# Designing a minibinder for an archaeal DUF192 domain-containing protein

The target is a DUF192 domain-containing protein from Archaea.

Target sequence: MKITKNNKLIADKVCDCKSWKSFFGLRFRAGFKPFNAFLIHMLPDSVLDSFFVHFNFTAVWLTAQGKVLKVEKCTPNHFYAQVKSQNLVLELPANNKAGIKIGDTLFFQTAK

Starting binder: SRRQLRKLLKRMQEQDKMATEFLKKAEKKYEKEGSEEIKEEIEELKYHLREHKKGIEILKEILN

The predicted pose of the binder on its target:
Amino acid sequence: MKITKNNKLIADKVCDCKSWKSFFGLRFRAGFKPFNAFLIHMLPDSVLDSFFVHFNFTAVWLTAQGKVLKVEKCTPNHFYAQVKSQNLVLELPANNKAGIKIGDTLFFQTAK
Amino acid sequence: SRRQLRKLLKRMQEQDKMATEFLKKAEKKYEKEGSEEIKEEIEELKYHLREHKKGIEILKEILN
Repeated sequence: MKITKNNKLIADKVCDCKSWKSFFGLRFRAGFKPFNAFLIHMLPDSVLDSFFVHFNFTAVWLTAQGKVLKVEKCTPNHFYAQVKSQNLVLELPANNKAGIKIGDTLFFQTAK
Repeated sequence: SRRQLRKLLKRMQEQDKMATEFLKKAEKKYEKEGSEEIKEEIEELKYHLREHKKGIEILKEILN
């Protein structure tokens, strides 16, 4: 899966966390590899957490249409409050240079 | 908060049951088909499930 903003590539090896992958996310990983982003599917009343994640990361809350609702730098072993209209959370490396801002729209493309 | 940790524990326990069922299905599929893709999926799932179980025990200790 690929994700873009304004035709700029944000990530090209996105883990779309469906099925059993949604149970683990970033937990118990040494880092993002072999992926460079994780896409988490969030229920409207779900709370994001970083429990058992051993590194910092950037979380981007999105609507189902890919509109950016919130951007937050996350640290291990915390809970992060739900955001109104949340549907997805994009998790990026803490040192990403994507420049994602509230109000941006991200586009998702299935990898070949 | 302890309330959020209890909710997390319950969620992880439910996820453990579901992941175990996925593993059983993947192992049966590998026995029939023998593909490298299925084998790698099984090894990845086994690793995460093993670590996830350790996480469950850690949460139980925190909450006792």

All structures and outcomes here come from computer prediction, and none is a laboratory measurement.

## Contacts along both helices

The first mutant combines Q4S, L45A, Y47M and L59G. On binder helix 1, Gln4 rests on target Phe79. On helix 2, Leu45 covers target Trp20 and Phe24, Tyr47 hydrogen-bonds to target Phe28's backbone, and Leu59 meets target Phe52. The set is expected to hurt badly. No reliable pose emerges, perhaps because shrinking both leucines removes too much nonpolar surface.

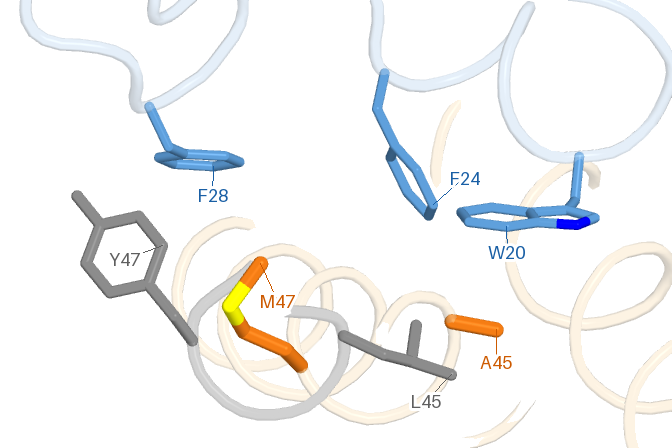
L45A and Y47M near target Trp20, Phe24 and Phe28, with old side chains gray, new ones orange and target residues blue. The close-ups each come from a single predicted structure, whose polar contacts are dashed; the text follows the consensus of the predictions, so the two can differ.

Next come L5A, M12D, A19G and E41M. Leu5 touches target Phe51 and Phe79, Met12 target Phe52, and Ala19 target Phe23, while Glu41 hydrogen-bonds to target Trp20. These too are expected to hurt greatly. The binder's placement becomes uncertain; plausibly aspartate suits an aromatic surface poorly and glycine loosens the helix.

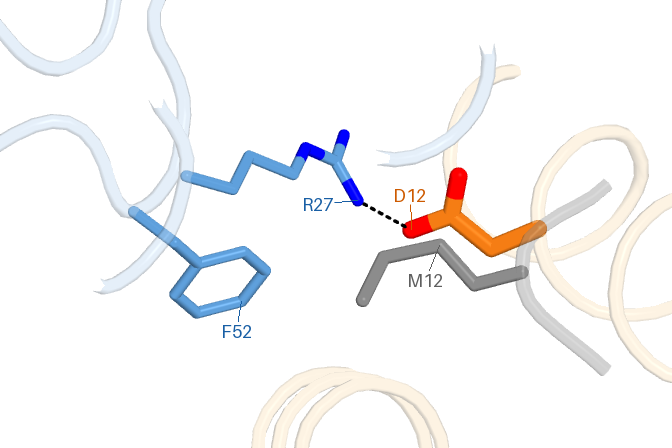
M12D beside target Arg27 and Phe52.

L5Y and L49M replace the leucine on target Phe51 and Phe79 and another that grazes target Phe24. The pair is expected to help and becomes the current lead. Both new residues make only glancing contact, but binder Lys7 reaches target Phe79, and binder Arg11 hydrogen-bonds to target Val47's backbone. Other contacts lapse, so the cause is unclear.

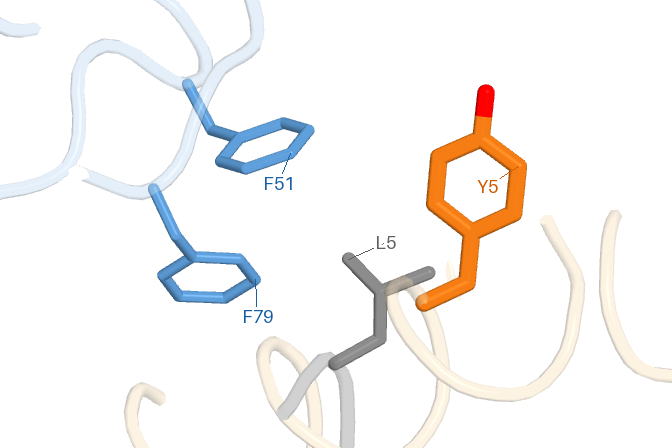
L5Y beside target Phe51 and Phe79.

Q4N, F22L, L45Q and L59F follow. Gln4 now just brushes target Phe79, Phe22 lies against target Trp20 and Phe23, Leu45 against target Trp20 and Phe24, and Leu59 against target Phe52. This mutant is expected to hurt considerably. Although Phe59 adds target Phe51, Gln45 loses target Phe24, and a polar group may be unwelcome among these rings.

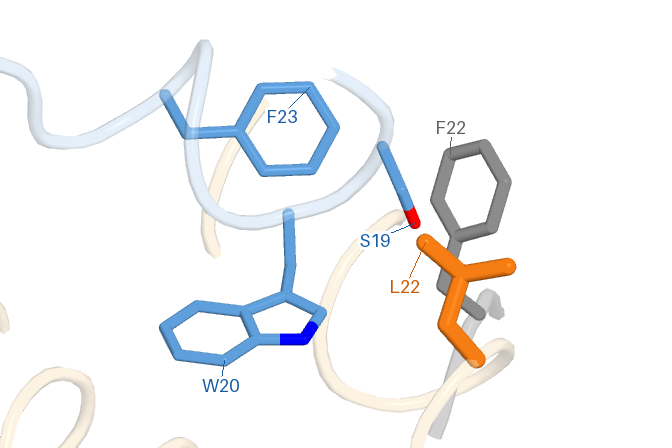
F22L near target Ser19, Trp20 and Phe23.

Another mutant carries R11L, M12Y, E44W and G55Y. Arg11 forms a salt bridge with target Asp49, Met12 contacts target Phe52, Glu44 leans on target Trp20, and Gly55 skims target Phe28 and Phe52. Together they are expected to hurt severely. No dependable complex is predicted, possibly because the bridge is removed while bulky rings crowd the interface.

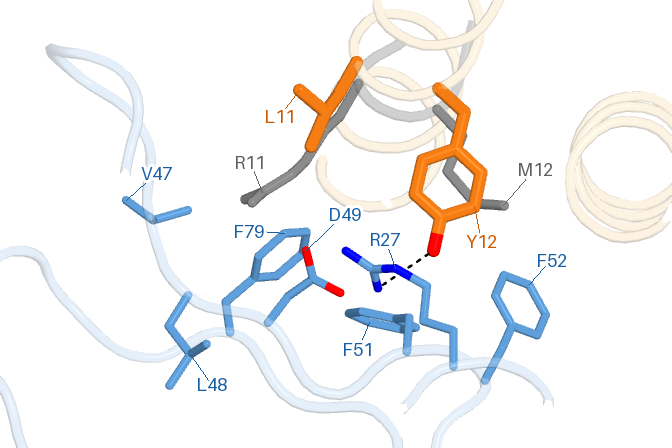
M12Y and R11L near target Arg27, Asp49, Phe51 and Phe52.

## Around target Trp20, Phe23 and Phe24

Q15M, E41D, H48N and H52N alter the residues facing the target's short helix. Gln15 touches target Phe23, Glu41 hydrogen-bonds to target Trp20, and both histidines rest on target Phe24. Gln15 and His52 also hydrogen-bond to target Arg27.

The combination is expected to help, and all four changes enter the current lead. Met15 spans target Trp20, Phe23 and Phe24, Asp41 forms a salt bridge with target Lys21, and both asparagines keep target Phe24. A flexible nonpolar chain among the rings and a new charge pair could each contribute.

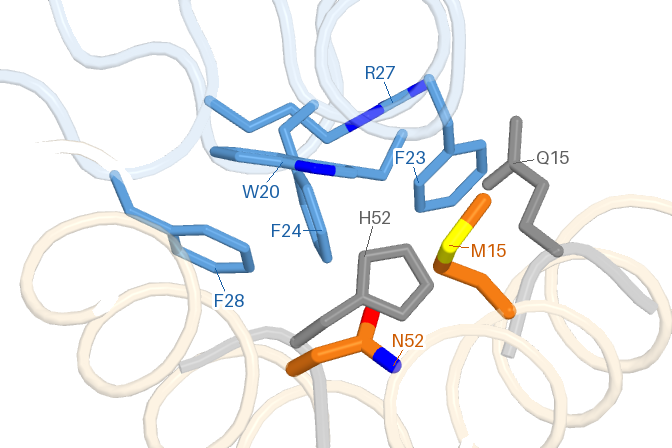
Q15M and H52N among target Trp20, Phe23, Phe24, Arg27 and Phe28.

D41E, L45R and G55Y change the partner of target Lys21, the leucine on target Trp20 and the glycine near target Phe52. They are expected to hurt markedly. The model cannot settle on a pose. Arginine puts charge at a nonpolar contact, and tyrosine may not fit where glycine sat.

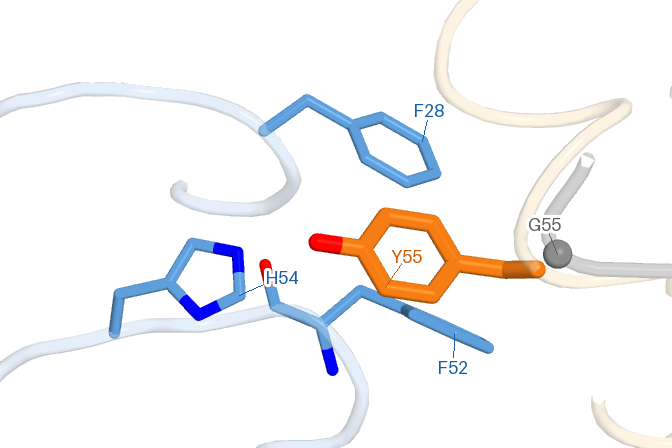
G55Y, overlaid on the earlier design's pose, near target Phe28, Phe52 and His54.

N52L and G55A replace the asparagine on target Phe24 and that same glycine. They are expected to make little difference and are not kept. Leu52 adds target Phe23, and Ala55 meets target Phe28 and Phe52. There seems to be room for a methyl group, though extra contacts need not bring a gain.

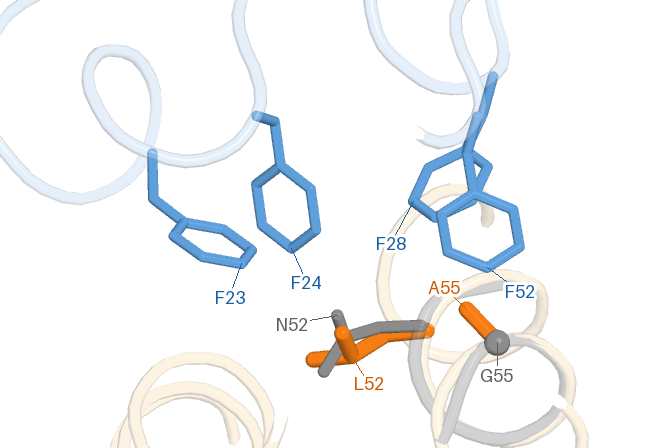
N52L and G55A with target Phe23, Phe24, Phe28 and Phe52.

## Charged residues and their neighbors

R11K, E44L, L45Y and E51P come next. Arg11 and Glu44 form salt bridges with target Asp49 and Arg29, respectively; Leu45 touches target Trp20, and Glu51 target Phe28. This set is expected to hurt greatly. It yields no trustworthy pose, and a proline within helix 2 is one likely culprit.

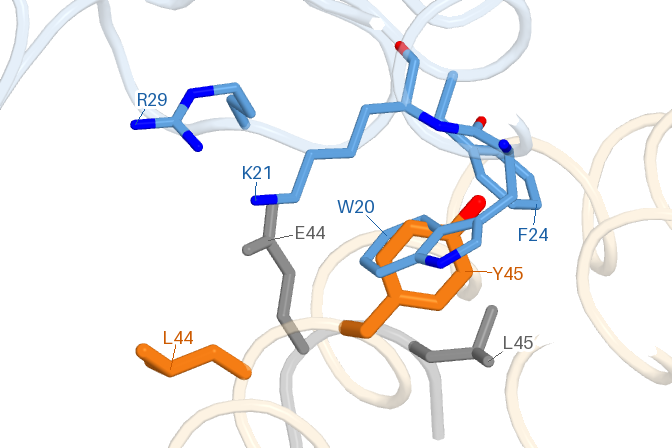
L45Y and E44L, overlaid on the earlier design's pose, near target Trp20, Lys21, Phe24 and Arg29.

R11K and E44R change only those two bridging residues. The expected effect is roughly neutral, and the current lead stays. Lys11 retains target Asp49, so R11K alone probably does not explain the previous result. Arg44 still lies on target Trp20 but trades its bridge for a position near the like-charged target Lys21, suggesting that bridge is dispensable.

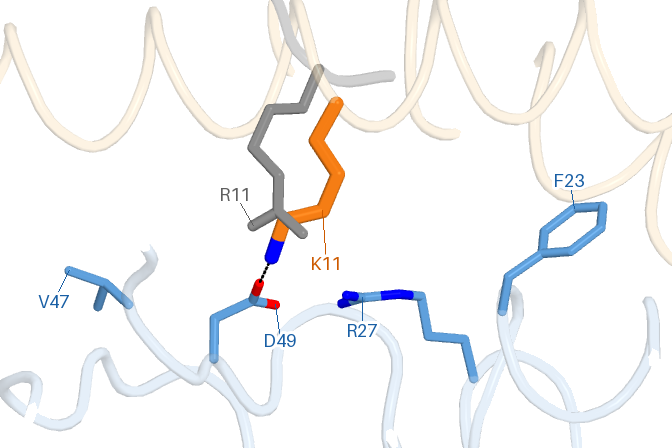
R11K near target Phe23, Arg27, Val47 and Asp49.

## Across the aromatic surface

F22Y, Y47G and I58M alter contacts with target Trp20, Phe28 and Phe52, respectively. They are expected to hurt. Tyr22 keeps its partner, but Gly47 loses both the packing and the backbone hydrogen bond at target Phe28, and Met58 only grazes target Phe52. Those losses may account for the decline.

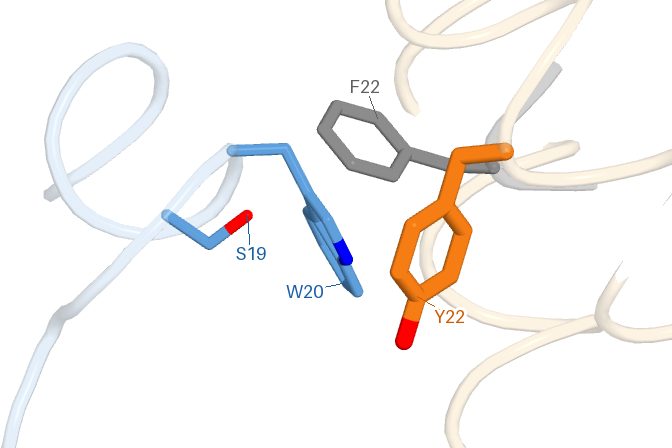
F22Y beside target Ser19 and Trp20.

In M15Q, D41Y and N52E, the outgoing residues are the methionine on target Trp20, Phe23 and Phe24, the aspartate bridging to target Lys21, and the asparagine on target Phe24. The mutant is expected to hurt substantially. Its pose is unresolved. Earlier leads tolerated Gln15, so the lost bridge or a charge beside target Phe24 may matter more.

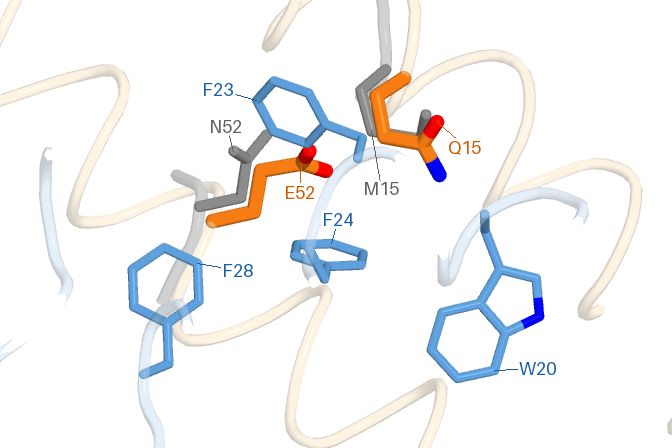
M15Q and N52E near target Trp20, Phe23, Phe24 and Phe28.

Y5L, F22Y, E44P and E51D follow. Tyr5 now touches target Phe51 and Phe79, Phe22 and Glu44 share target Trp20, and Glu51 meets target Phe28. The changes are expected to hurt. Leu5 and Asp51 keep those partners, but Tyr22 and Pro44 hardly reach target Trp20, and the bridges to target Lys21 and Arg29 disappear. Proline may distort this part of helix 2.

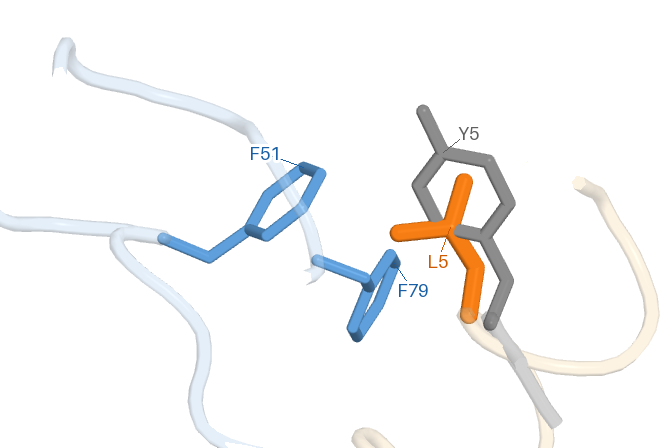
Y5L beside target Phe51 and Phe79.

M12W, E44F and Y47F replace residues contacting target Phe23 and Phe52, target Trp20 and Arg29, and target Phe28, respectively. This trio is expected to hurt badly. No credible pose remains. Tryptophan may be too bulky at position 12, and Phe47 lacks the hydroxyl that could bond to the target backbone.

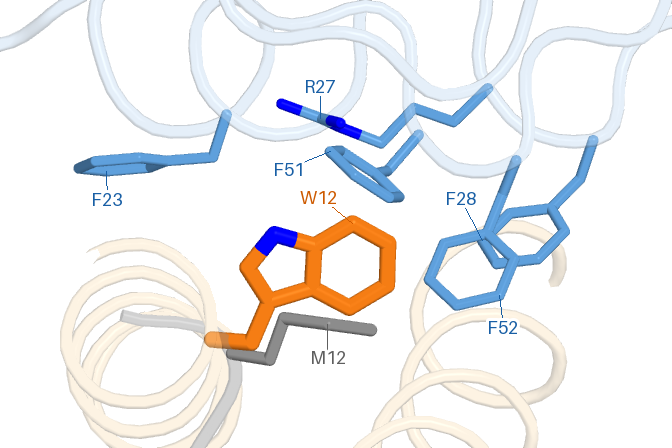
M12W among target Phe23, Arg27, Phe28, Phe51 and Phe52.

L8M and N48V exchange a leucine on target Asp49, Phe51 and Phe79 and the asparagine on target Phe24. They are expected neither to help nor to hurt appreciably, and are set aside. Met8 keeps the same partners and Val48 adds target Trp20, so both sites appear to accept similarly sized nonpolar replacements.

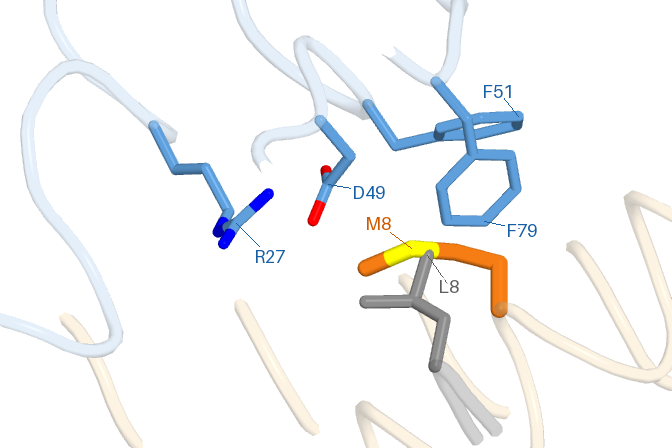
L8M near target Arg27, Asp49, Phe51 and Phe79.

## Near target Phe79, Trp20 and Phe28

Y5I, E31A and E37D change the tyrosine on target Phe51 and Phe79 and two glutamates with no stable target contact. They are expected to help and join the current lead. Ile5 touches only target Phe79, while Ala31 and Asp37 stay off the target. The contacts do not explain the gain.

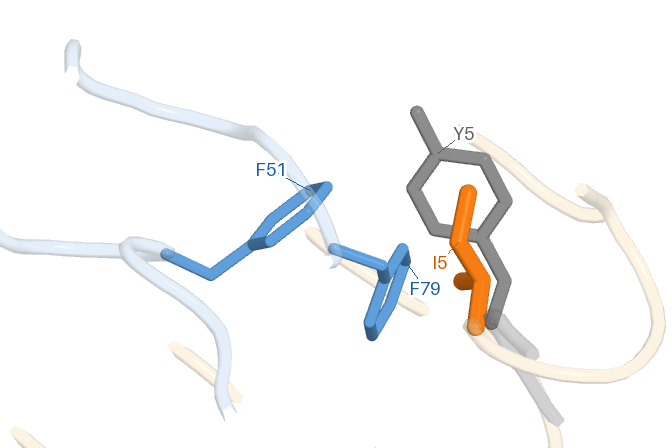
Y5I beside target Phe51 and Phe79.

Q4T, E44K and E51D replace residues resting on target Phe79, Trp20 and Phe28, respectively. The mutant is expected to hurt sharply. Each keeps its partner, although binder Ile5 loses target Phe79 and binder Met12 loses target Phe23. Charge reversal at position 44 is a doubtful sole cause, since arginine was tolerated there.

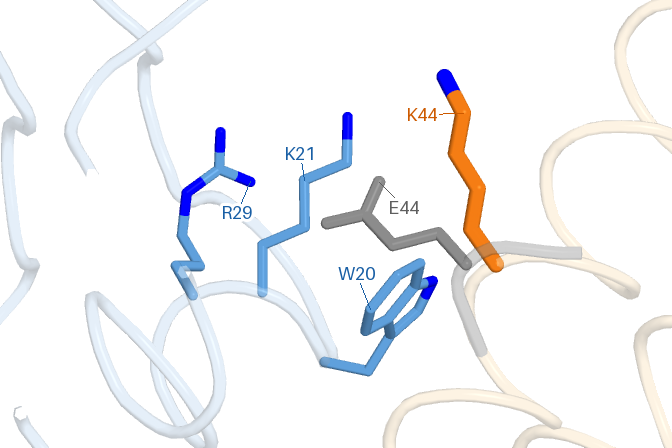
E44K near target Trp20, Lys21 and Arg29.

M15E, D41E, N48F and E51M alter the methionine on three target rings, the aspartate paired with target Lys21, and the contacts to target Phe24 and Phe28. They are expected to hurt. Phe48 reaches target Trp20, Phe24, Phe28 and Arg29, and Met51 keeps target Phe28. However, Glu15 gives up two rings while bridging to target Arg27, and Glu41 loses target Lys21. These losses may outweigh the added packing.

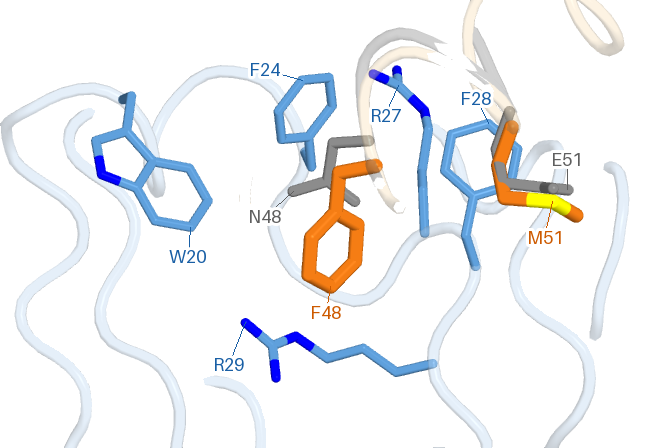
N48F and E51M among target Trp20, Phe24, Arg27, Phe28 and Arg29.

## The resulting design

The best design carries Q15M, E31A, E37D, E41D, H48N, L49M, H52N and isoleucine in place of Leu5. It is predicted to be far better than the start, with a confidently modelled interface.

Final binder: SRRQIRKLLKRMQEMDKMATEFLKKAEKKYAKEGSEDIKEDIEELKYNMRENKKGIEILKEILN

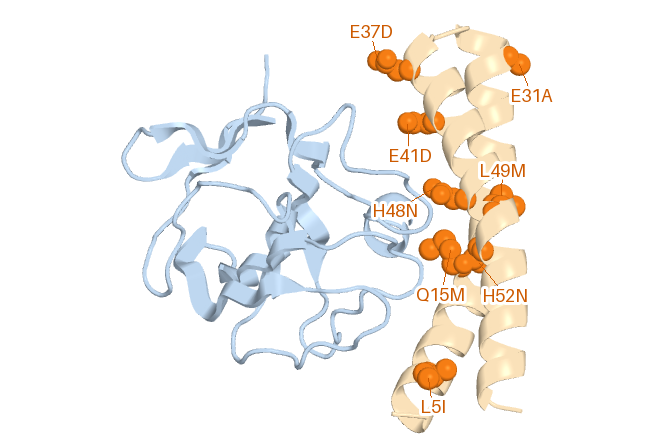
The whole complex, with the target pale blue, the binder pale orange and side chains that differ from the start as orange spheres.

## What this target wants

The predictions favor medium-sized nonpolar side chains over the target's aromatic rings, though every change was tested alongside others. Binder Met15 spans target Trp20, Phe23 and Phe24, with binder Phe22 and Leu45 also on Trp20. Binder Ile5, Leu8, Met12, Ile58 and Leu59 together cover target Phe51, Phe52 and Phe79. Binder positions 48 and 52, on target Phe24, accept asparagine or, respectively, valine and leucine.

The favored polar contacts are binder Asp41 with target Lys21, arginine or lysine at binder position 11 with target Asp49, and binder Tyr47 with target Phe28's backbone.

The predictions argue against replacing binder Met12 or Leu45, against large rings at binder positions 12 and 55, and against new prolines or glycines in the helices. Position 55 appears best kept as glycine or alanine.